# Substitutions in a minibinder against avidin-related protein 2

A strand tryptophan marked the target site on chicken avidin-related protein 2, where it met both a strand and the C-terminal tail of a 73-residue minibinder. All structures here were predicted, and the binding outcomes were computed from their interfaces rather than measured.

Target sequence: ARKCSLTGEWDNDLGSIMTIGAVNDNGEFDGTYITAVADNPGNITLSPLLGIQHKRASQPTFGFTVHWNFSESTSVFVGQCFVDRSGKEVLKTKWLQRLAVDDISDDWIATRVGNNDFTRQHTVEE

Starting binder: DLDRIIAEVRRRYPNGRIFDNSPVILVDDPEGRLIVYVLVELDGRRFYAEAILDPRGRITIRPVELREVGIIH

Backbone model:
């Protein structure tokens, strides 16, 4: 079918992996995220995420926050769950990362924006 | 302008793997520059190419270590 589900395991082109659990009746979900790219590669650990999706769409929009266990920064992702022309599920996201700064005069340097596309790892089926 | 920046990164690191689908942009530069970080893998090591496009259209690129910029994605 054309329904796109957030539940499961996803990776991006950098090698980061996230796992999203069941989506409840309110559209809420939790999960974990392990990044392939971080400010201290020797300290990367599994980090929790918490989010919500729009319940009534076959290709829902969603947002989630990642609480990085190895950094004082916080990231939010917003995106949409698509089934593309080939039937493949893709999460197309934009994210903001807010770094902790010691002084308000450094506020301007603290926010980064980017995008990630997430796809499922699937075994090739016959 | 983002396409120009990525092209310059490719020219600067022709033997590197350029992660051009995941550029990172610094929000709210007070000098009006476009500051973009593009992940590069070269000789088994990862670093960011810091590309700065100034208001006059010049692009300068320097390598920065992952820990210098604090980017997580």
């Amino acid at each position: 079918a054309r329904k796109c589900s957030l539940t499961g395991e996803w990776d991006n082109d950098l090698g980061s992996i996230m796992t999203i659990g069941a989506v409840n009746d309110n559209g809420e979900f939790d999960g974990t995220y392990i990044t392939a790219v971080a400010d201290n590669p020797g300290n990367i650990t599994l980090s929790p995420l918490l989010g919500i999706q729009h319940k009534r769409a076959s290709q829902p929009t969603f947002g989630f926050t990642v609480h990085w266990n190895f950094s004082e920064s916080t990231s939010v992702f917003v995106g949409q769950c698509f089934v593309d022309r080939s039937g493949k599920e893709v999460l197309k996201t934009k994210w903001l990362q807010r770094l902790a700064v010691d002084d308000i005069s450094d506020d301007w340097i603290a926010t980064r924006v980017g995008n990630n596309d997430f796809t499922r790892q699937h075994t090739v089926e016959e | 302008d983002l396409d120009r920046i990525i092209a310059e990164v490719r020219r600067r690191y022709p033997n590197g793997r350029i992660f051009d689908n995941s550029p990172v942009i610094l929000v709210d530069d007070p000098e009006g520059r476009l500051i973009v970080y593009v992940l590069v893998e070269l000789d088994g090591r990862r670093f960011y190419a810091e590309a700065i496009l100034d208001p006059r259209g010049r692009i300068t690129i320097r390598p920065v270590e992952l820990r210098e910029v604090g980017i997580i994605h």

In the starting model, binder residues 24–27 ran alongside the target strand carrying T111, R112 and V113, and the preceding binder loop lay against target D13 and L14. The binder's tail placed I72 against target W68 and F70, and H73 against target L14 and W95. Each mutant was made from, and compared with, the best design up to that point, called the template.

1. H73Q was predicted to strengthen binding slightly. Like histidine, the terminal glutamine lay against target L14 and W95 and hydrogen-bonded through its backbone to target N12, S16 and Y33. It gave up its contacts with target V37, which binder L66 now touched. This exchange did not clearly explain the gain. The mutant became the template.

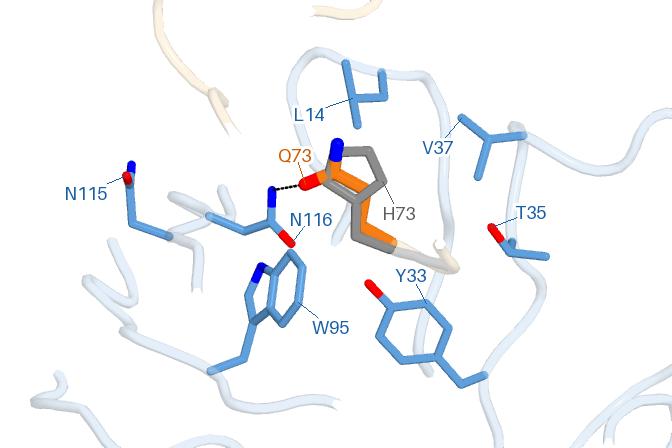
H73Q among target L14, Y33, V37 and W95, with the old side chain in gray, the new one in orange and target residues in blue. Throughout, dashed lines are the polar contacts of just the one model drawn; some don't hold up in repeat predictions, and the text doesn't count them.

2. L26V/Q73I probably lowered predicted affinity and was not kept. On the binder's first strand, V26 touched target I109 and R112, where leucine had reached W108 and I109. At the terminus, I73 lost the backbone hydrogen bonds to target N12 and Y33 and gained one to T35. Either the shorter side chain or the rearranged terminus could have been responsible.

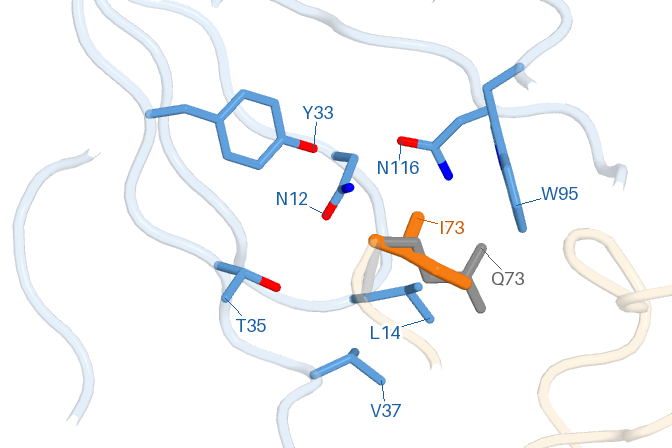
Q73I with target N12, L14, Y33, T35 and W95.

3. V24Y came out behind in the prediction. Valine on the first strand had rested against target W95 and R112, whereas tyrosine only grazed W95 and target residues 113–115. Neighbouring binder I25 lost its backbone hydrogen bond to target V113, suggesting that the ring was too bulky to let the strands pair closely. V24 stayed.

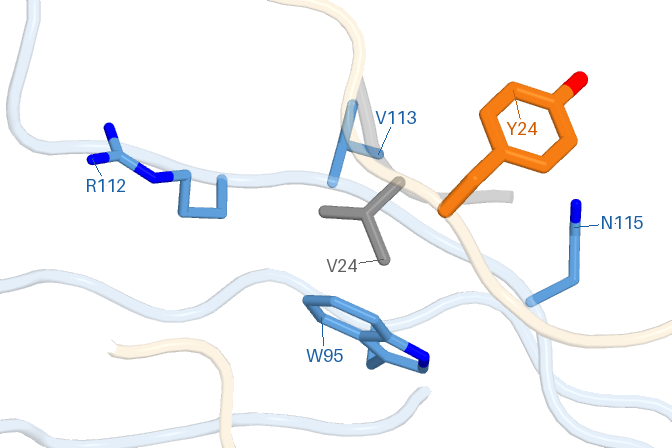
V24Y beside target W95, R112, V113 and N115.

4. L66P left predicted affinity about the same. Leucine in this binder loop had covered target V37, A38 and D39, while proline merely brushed the last two. Binder I72 picked up contacts with target A38 and D39, which may have compensated. The template kept leucine.

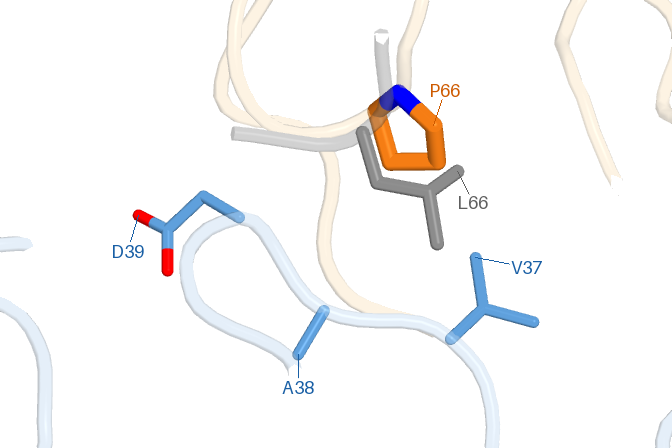
L66P next to target V37, A38 and D39.

5. With I25M, the mutant drew level with the template in the prediction and was not adopted. Methionine preserved both the backbone hydrogen bond and the packing against target V113. Strand pairing uses main-chain atoms, which probably made the choice of side chain less important.

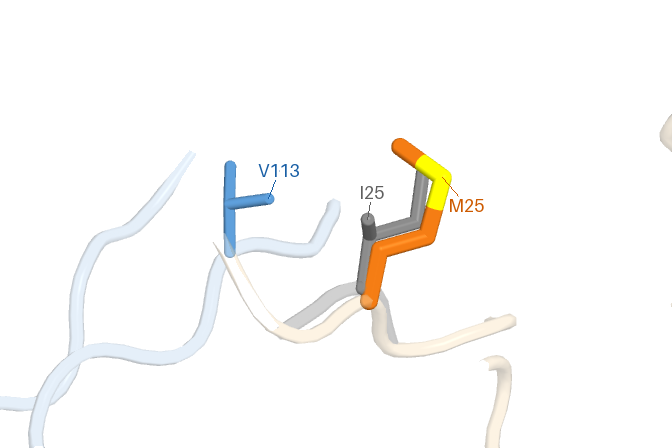
I25M alongside target V113.

6. S22A made no appreciable difference to predicted binding. Alanine still touched target L14 but, lacking a hydroxyl, could not keep serine's hydrogen bond to target D13. That bond from the binder loop therefore seemed to contribute little, perhaps because water could serve as well. Serine remained.

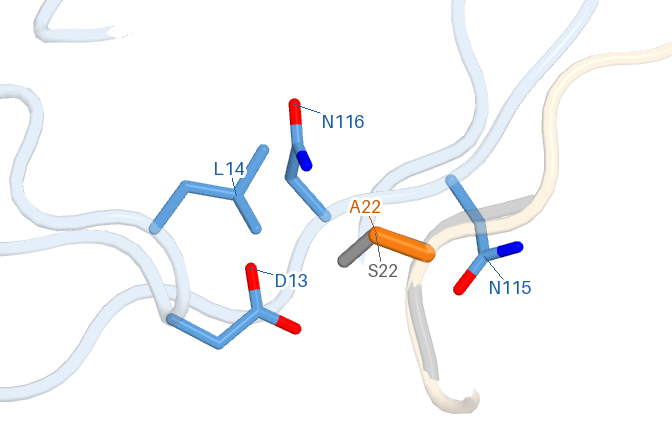
S22A near target D13, L14, N115 and N116.

7. Predicted affinity held steady with I72V. The shorter tail residue kept its contacts with target W68 and F70 and its backbone hydrogen bond to Q97, while trading packing on target T35 and Q97 for V37. Either branched aliphatic side chain apparently suited these aromatic rings, and the template was unchanged.

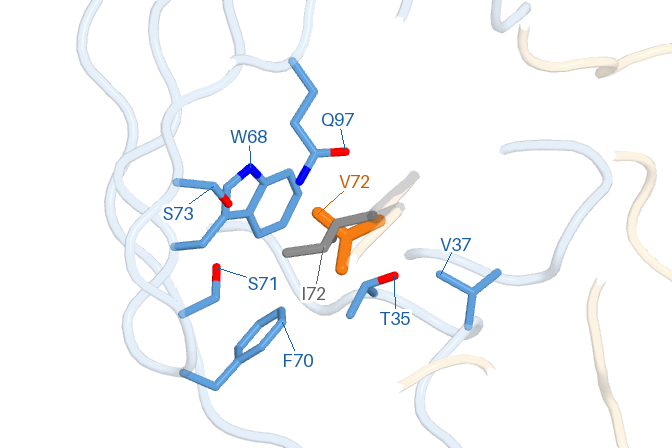
I72V among target T35, V37, W68, F70 and Q97.

8. F19W was predicted to strengthen binding. Phenylalanine in this binder loop had touched only target L14. Tryptophan also lay against target D13 and hydrogen-bonded to its backbone. The larger ring and its NH donor plausibly outweighed the loss of binder R46's hydrogen bond to the target L14 backbone. W19 joined Q73 in the template.

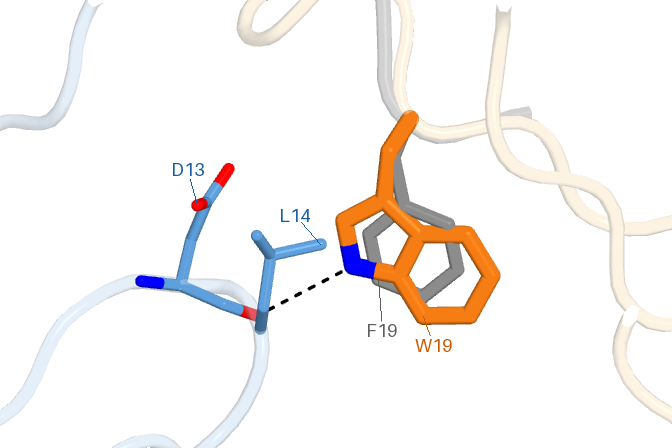
F19W beside target D13 and L14.

9. Y13F gave lower predicted affinity and was dropped. Neither residue at this binder loop position had a lasting contact with the target, although binder L26 lost target W108 and binder L66 lost target D39. The hydroxyl may have supported the binder's own fold, but the contacts offered no direct explanation.

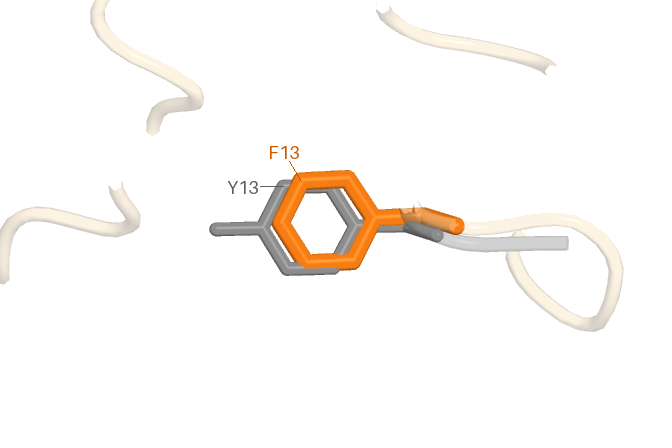
Y13F in the binder, with no target residue near enough to be drawn.

10. R33W/I72Y was predicted to weaken binding. Binder R33 had skimmed target W108, and tryptophan there found no stable partner. In the tail, Y72 still met target W68 and F70 but lost the backbone hydrogen bond to Q97, while binder V24 came away from target W95 and R112. Tyrosine may have crowded the site, though its effect could not be separated from that of R33W. Neither was kept.

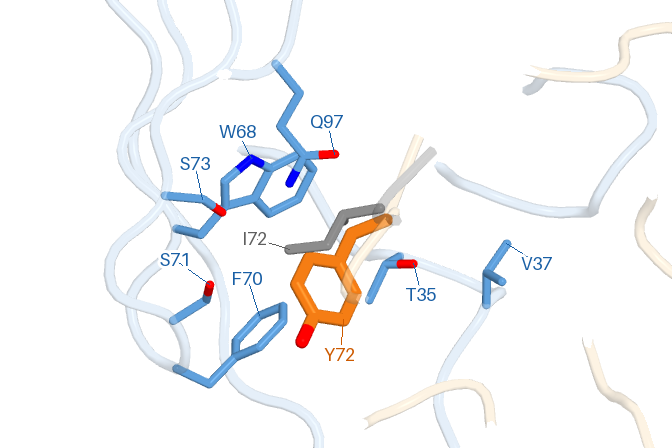
I72Y with target T35, W68, F70, S71 and Q97.

11. R33F fell behind the template in the prediction. The binder loop lost arginine's light touch on target W108, and binder D28 came against W108 and close to the likewise negative target D107. That repulsion may have contributed here. Both mutants with an aromatic residue at binder position 33 had done worse, hinting that this loop preferred its arginine, which stayed.

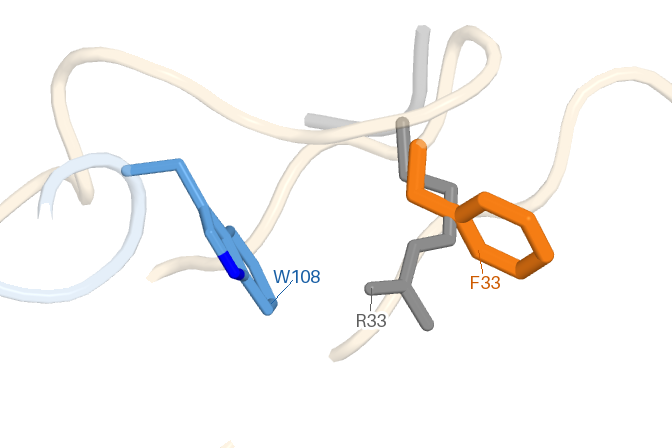
R33F near target W108.

12. Predicted affinity was far lower for P23T/I71H, which was discarded. Binder T23, like the loop proline before it, made only glancing contacts. In the tail, I71 had been marginal, but histidine lay against target W68 and F70 and hydrogen-bonded to target S71, S73 and Q97, while binder I72 now reached target L14. The tail seemed to have slipped out of register, though losing the rigid proline could also have hurt.

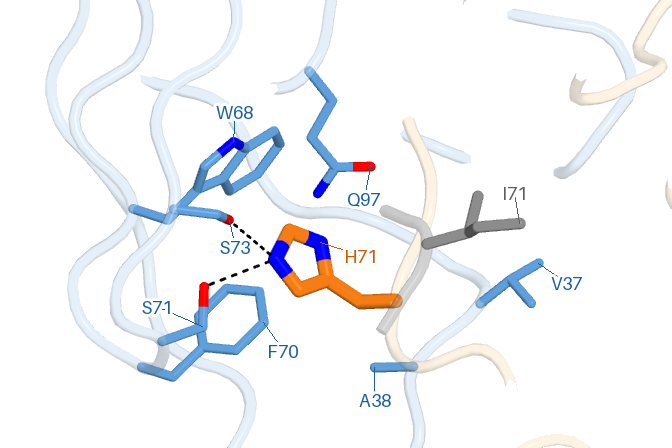
I71H among target W68, F70, S71, S73 and Q97.

13. V24F/Q73I came out far behind in the prediction and was also discarded. The binder could not be placed reliably, so no new contacts could be read. Both original residues had leaned on target W95. The result agreed with the earlier setbacks for a ring at binder position 24 and, less certainly, for a pair containing Q73I, without isolating either substitution.

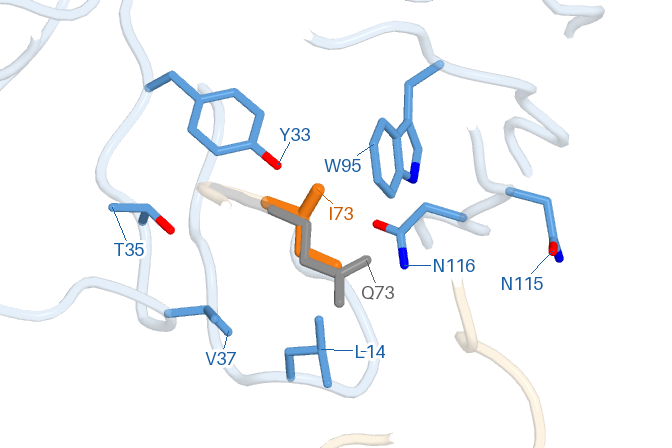
Q73I with target L14, Y33, T35, V37 and W95.

14. N21Y weakened predicted binding. Asparagine in the binder loop had only brushed target D13 and N115, whereas tyrosine rested on D13 and made a backbone hydrogen bond to N115. However, binder W19 lost its packing on target D13, and binder L26 lost target W108. The new ring may have displaced existing contacts more than it added to them. N21 was retained.

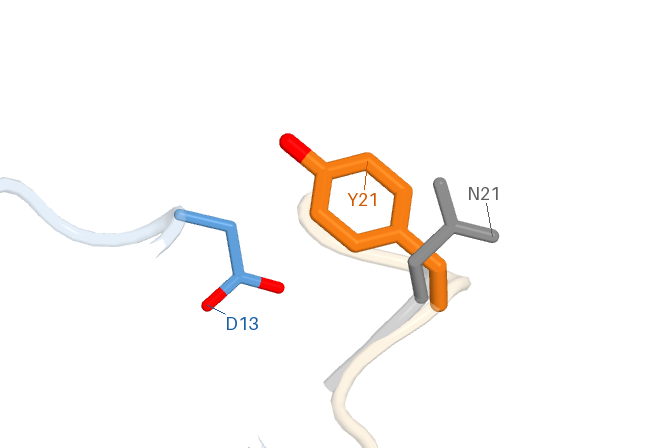
N21Y next to target D13.

15. For G70N, predicted affinity was lower. Asparagine kept glycine's backbone hydrogen bond to target Q97, added one to R112 and touched target D39 and L99. Elsewhere, binder L26, V27 and L66 lost contacts with target W108, R112 and D39, respectively. The tail may have needed the small size or backbone freedom of glycine, which remained in place.

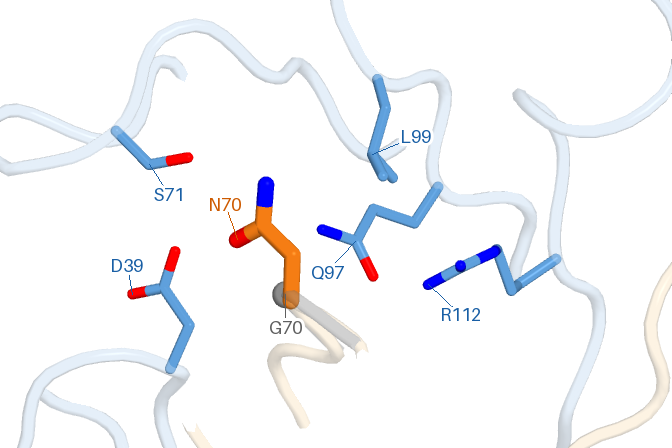
G70N near target D39, Q97, L99 and R112.

16. V27L/I71S trailed the template in the prediction and was set aside. Just past the first strand, L27 kept the backbone hydrogen bond to target T111 but lost valine's contact with target R112. Binder S71 hydrogen-bonded to that arginine, which isoleucine had scarcely reached, while binder I72 lost its packing on target Q97. The cost could not be assigned to either substitution.

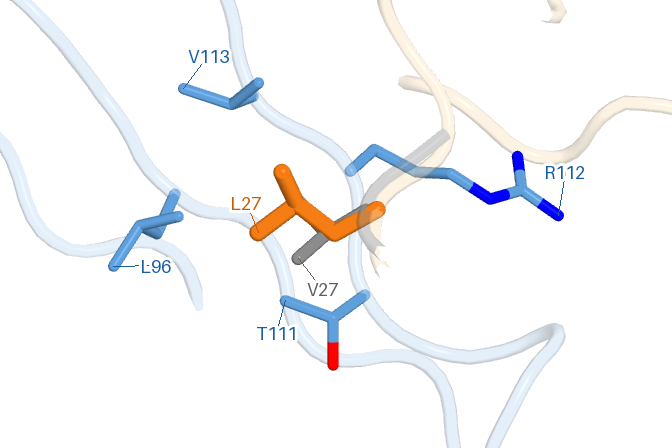
V27L beside target L96, T111, R112 and V113.

17. W19F/V27P came out ahead in the prediction and became the template. F19 kept target L14 but gave up D13, and binder R46 regained its hydrogen bond to the L14 backbone. P27, lacking an amide hydrogen, lost the backbone bond to target T111 and touched only V113. Binder D29 replaced L26 against target W108. Because W19F was a reversion, this design differed only by V27P from mutant 1, which the outgoing template had already surpassed. That pointed to the proline, which perhaps stiffened the exit from the strand in a favorable shape.

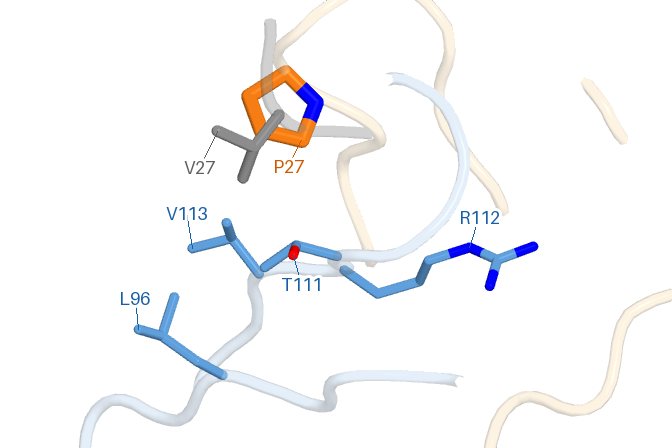
V27P beside target L96, T111, R112 and V113.

18. I25K was neutral for predicted binding and was not carried forward. Lysine made the same backbone hydrogen bond to target V113 as isoleucine. Together with I25M, this suggested that the position worked through its main chain and could accept even a charge.

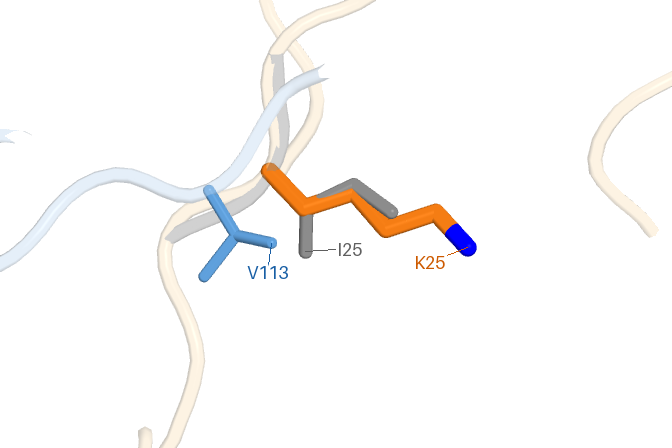
I25K alongside target V113.

19. R17K produced essentially no change in predicted affinity. Arginine in this binder loop had been only loosely in touch with target D13, and lysine made no persistent contact. The charge was conserved and there was apparently little to lose. The template kept R17.

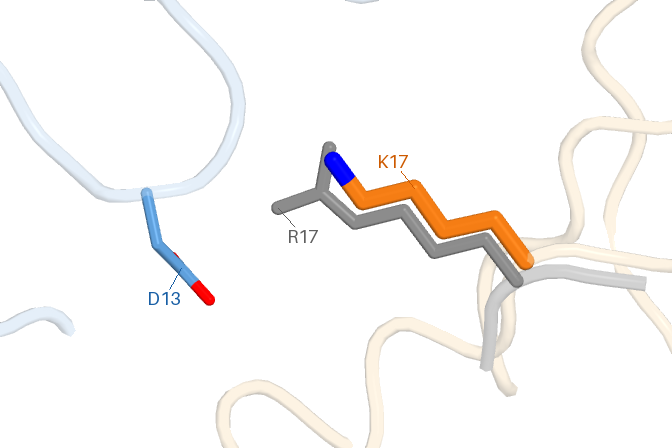
R17K near target D13.

The best design overall was mutant 17, which carried V27P/H73Q relative to the start. Its predicted affinity was far higher than that of the starting binder, and its interface was modelled with moderate confidence.

Final binder: DLDRIIAEVRRRYPNGRIFDNSPVILPDDPEGRLIVYVLVELDGRRFYAEAILDPRGRITIRPVELREVGIIQ

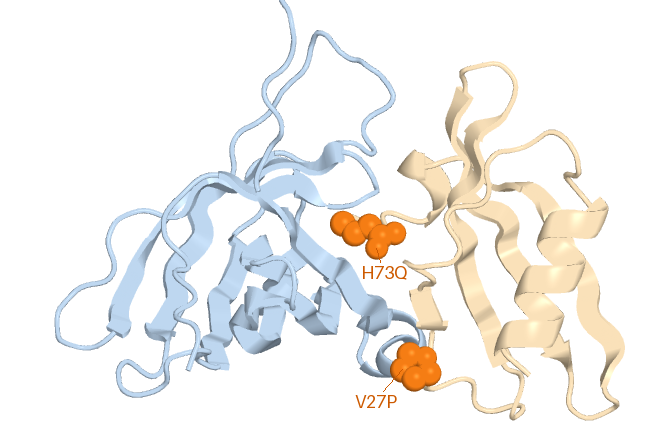
The whole final complex, with the target in pale blue, the binder in pale orange and the side chains that differ from the start as orange spheres.

Against this target, the predictions favored a tail with glycine at binder position 70, a branched aliphatic residue at 72 against target W68 and F70, and, by a slight margin, glutamine at 73 against target L14 and W95. Along the binder's first strand, they favored a compact valine at 24 against target W95 and R112, backbone pairing from 25 to target V113, and proline just beyond at 27. Leucine at 26, by target I109, was a more tentative preference. Binder position 19 suited an aromatic ring on target L14. Tryptophan did better there alongside V27 but was never tried with P27. Binder positions 17, 22, 25 and 66 tolerated the substitutions tested.

The predictions disfavored aromatic rings at binder positions 21, 24 and 33, asparagine at 70, and removal of the binder's Y13 hydroxyl. Tyrosine at 72, isoleucine at 73 and polar residues at 71 were suspect, but appeared only in double mutants. Extra local contacts often failed to raise predicted affinity, and the models generally preferred side chains that left the strand and tail seated together.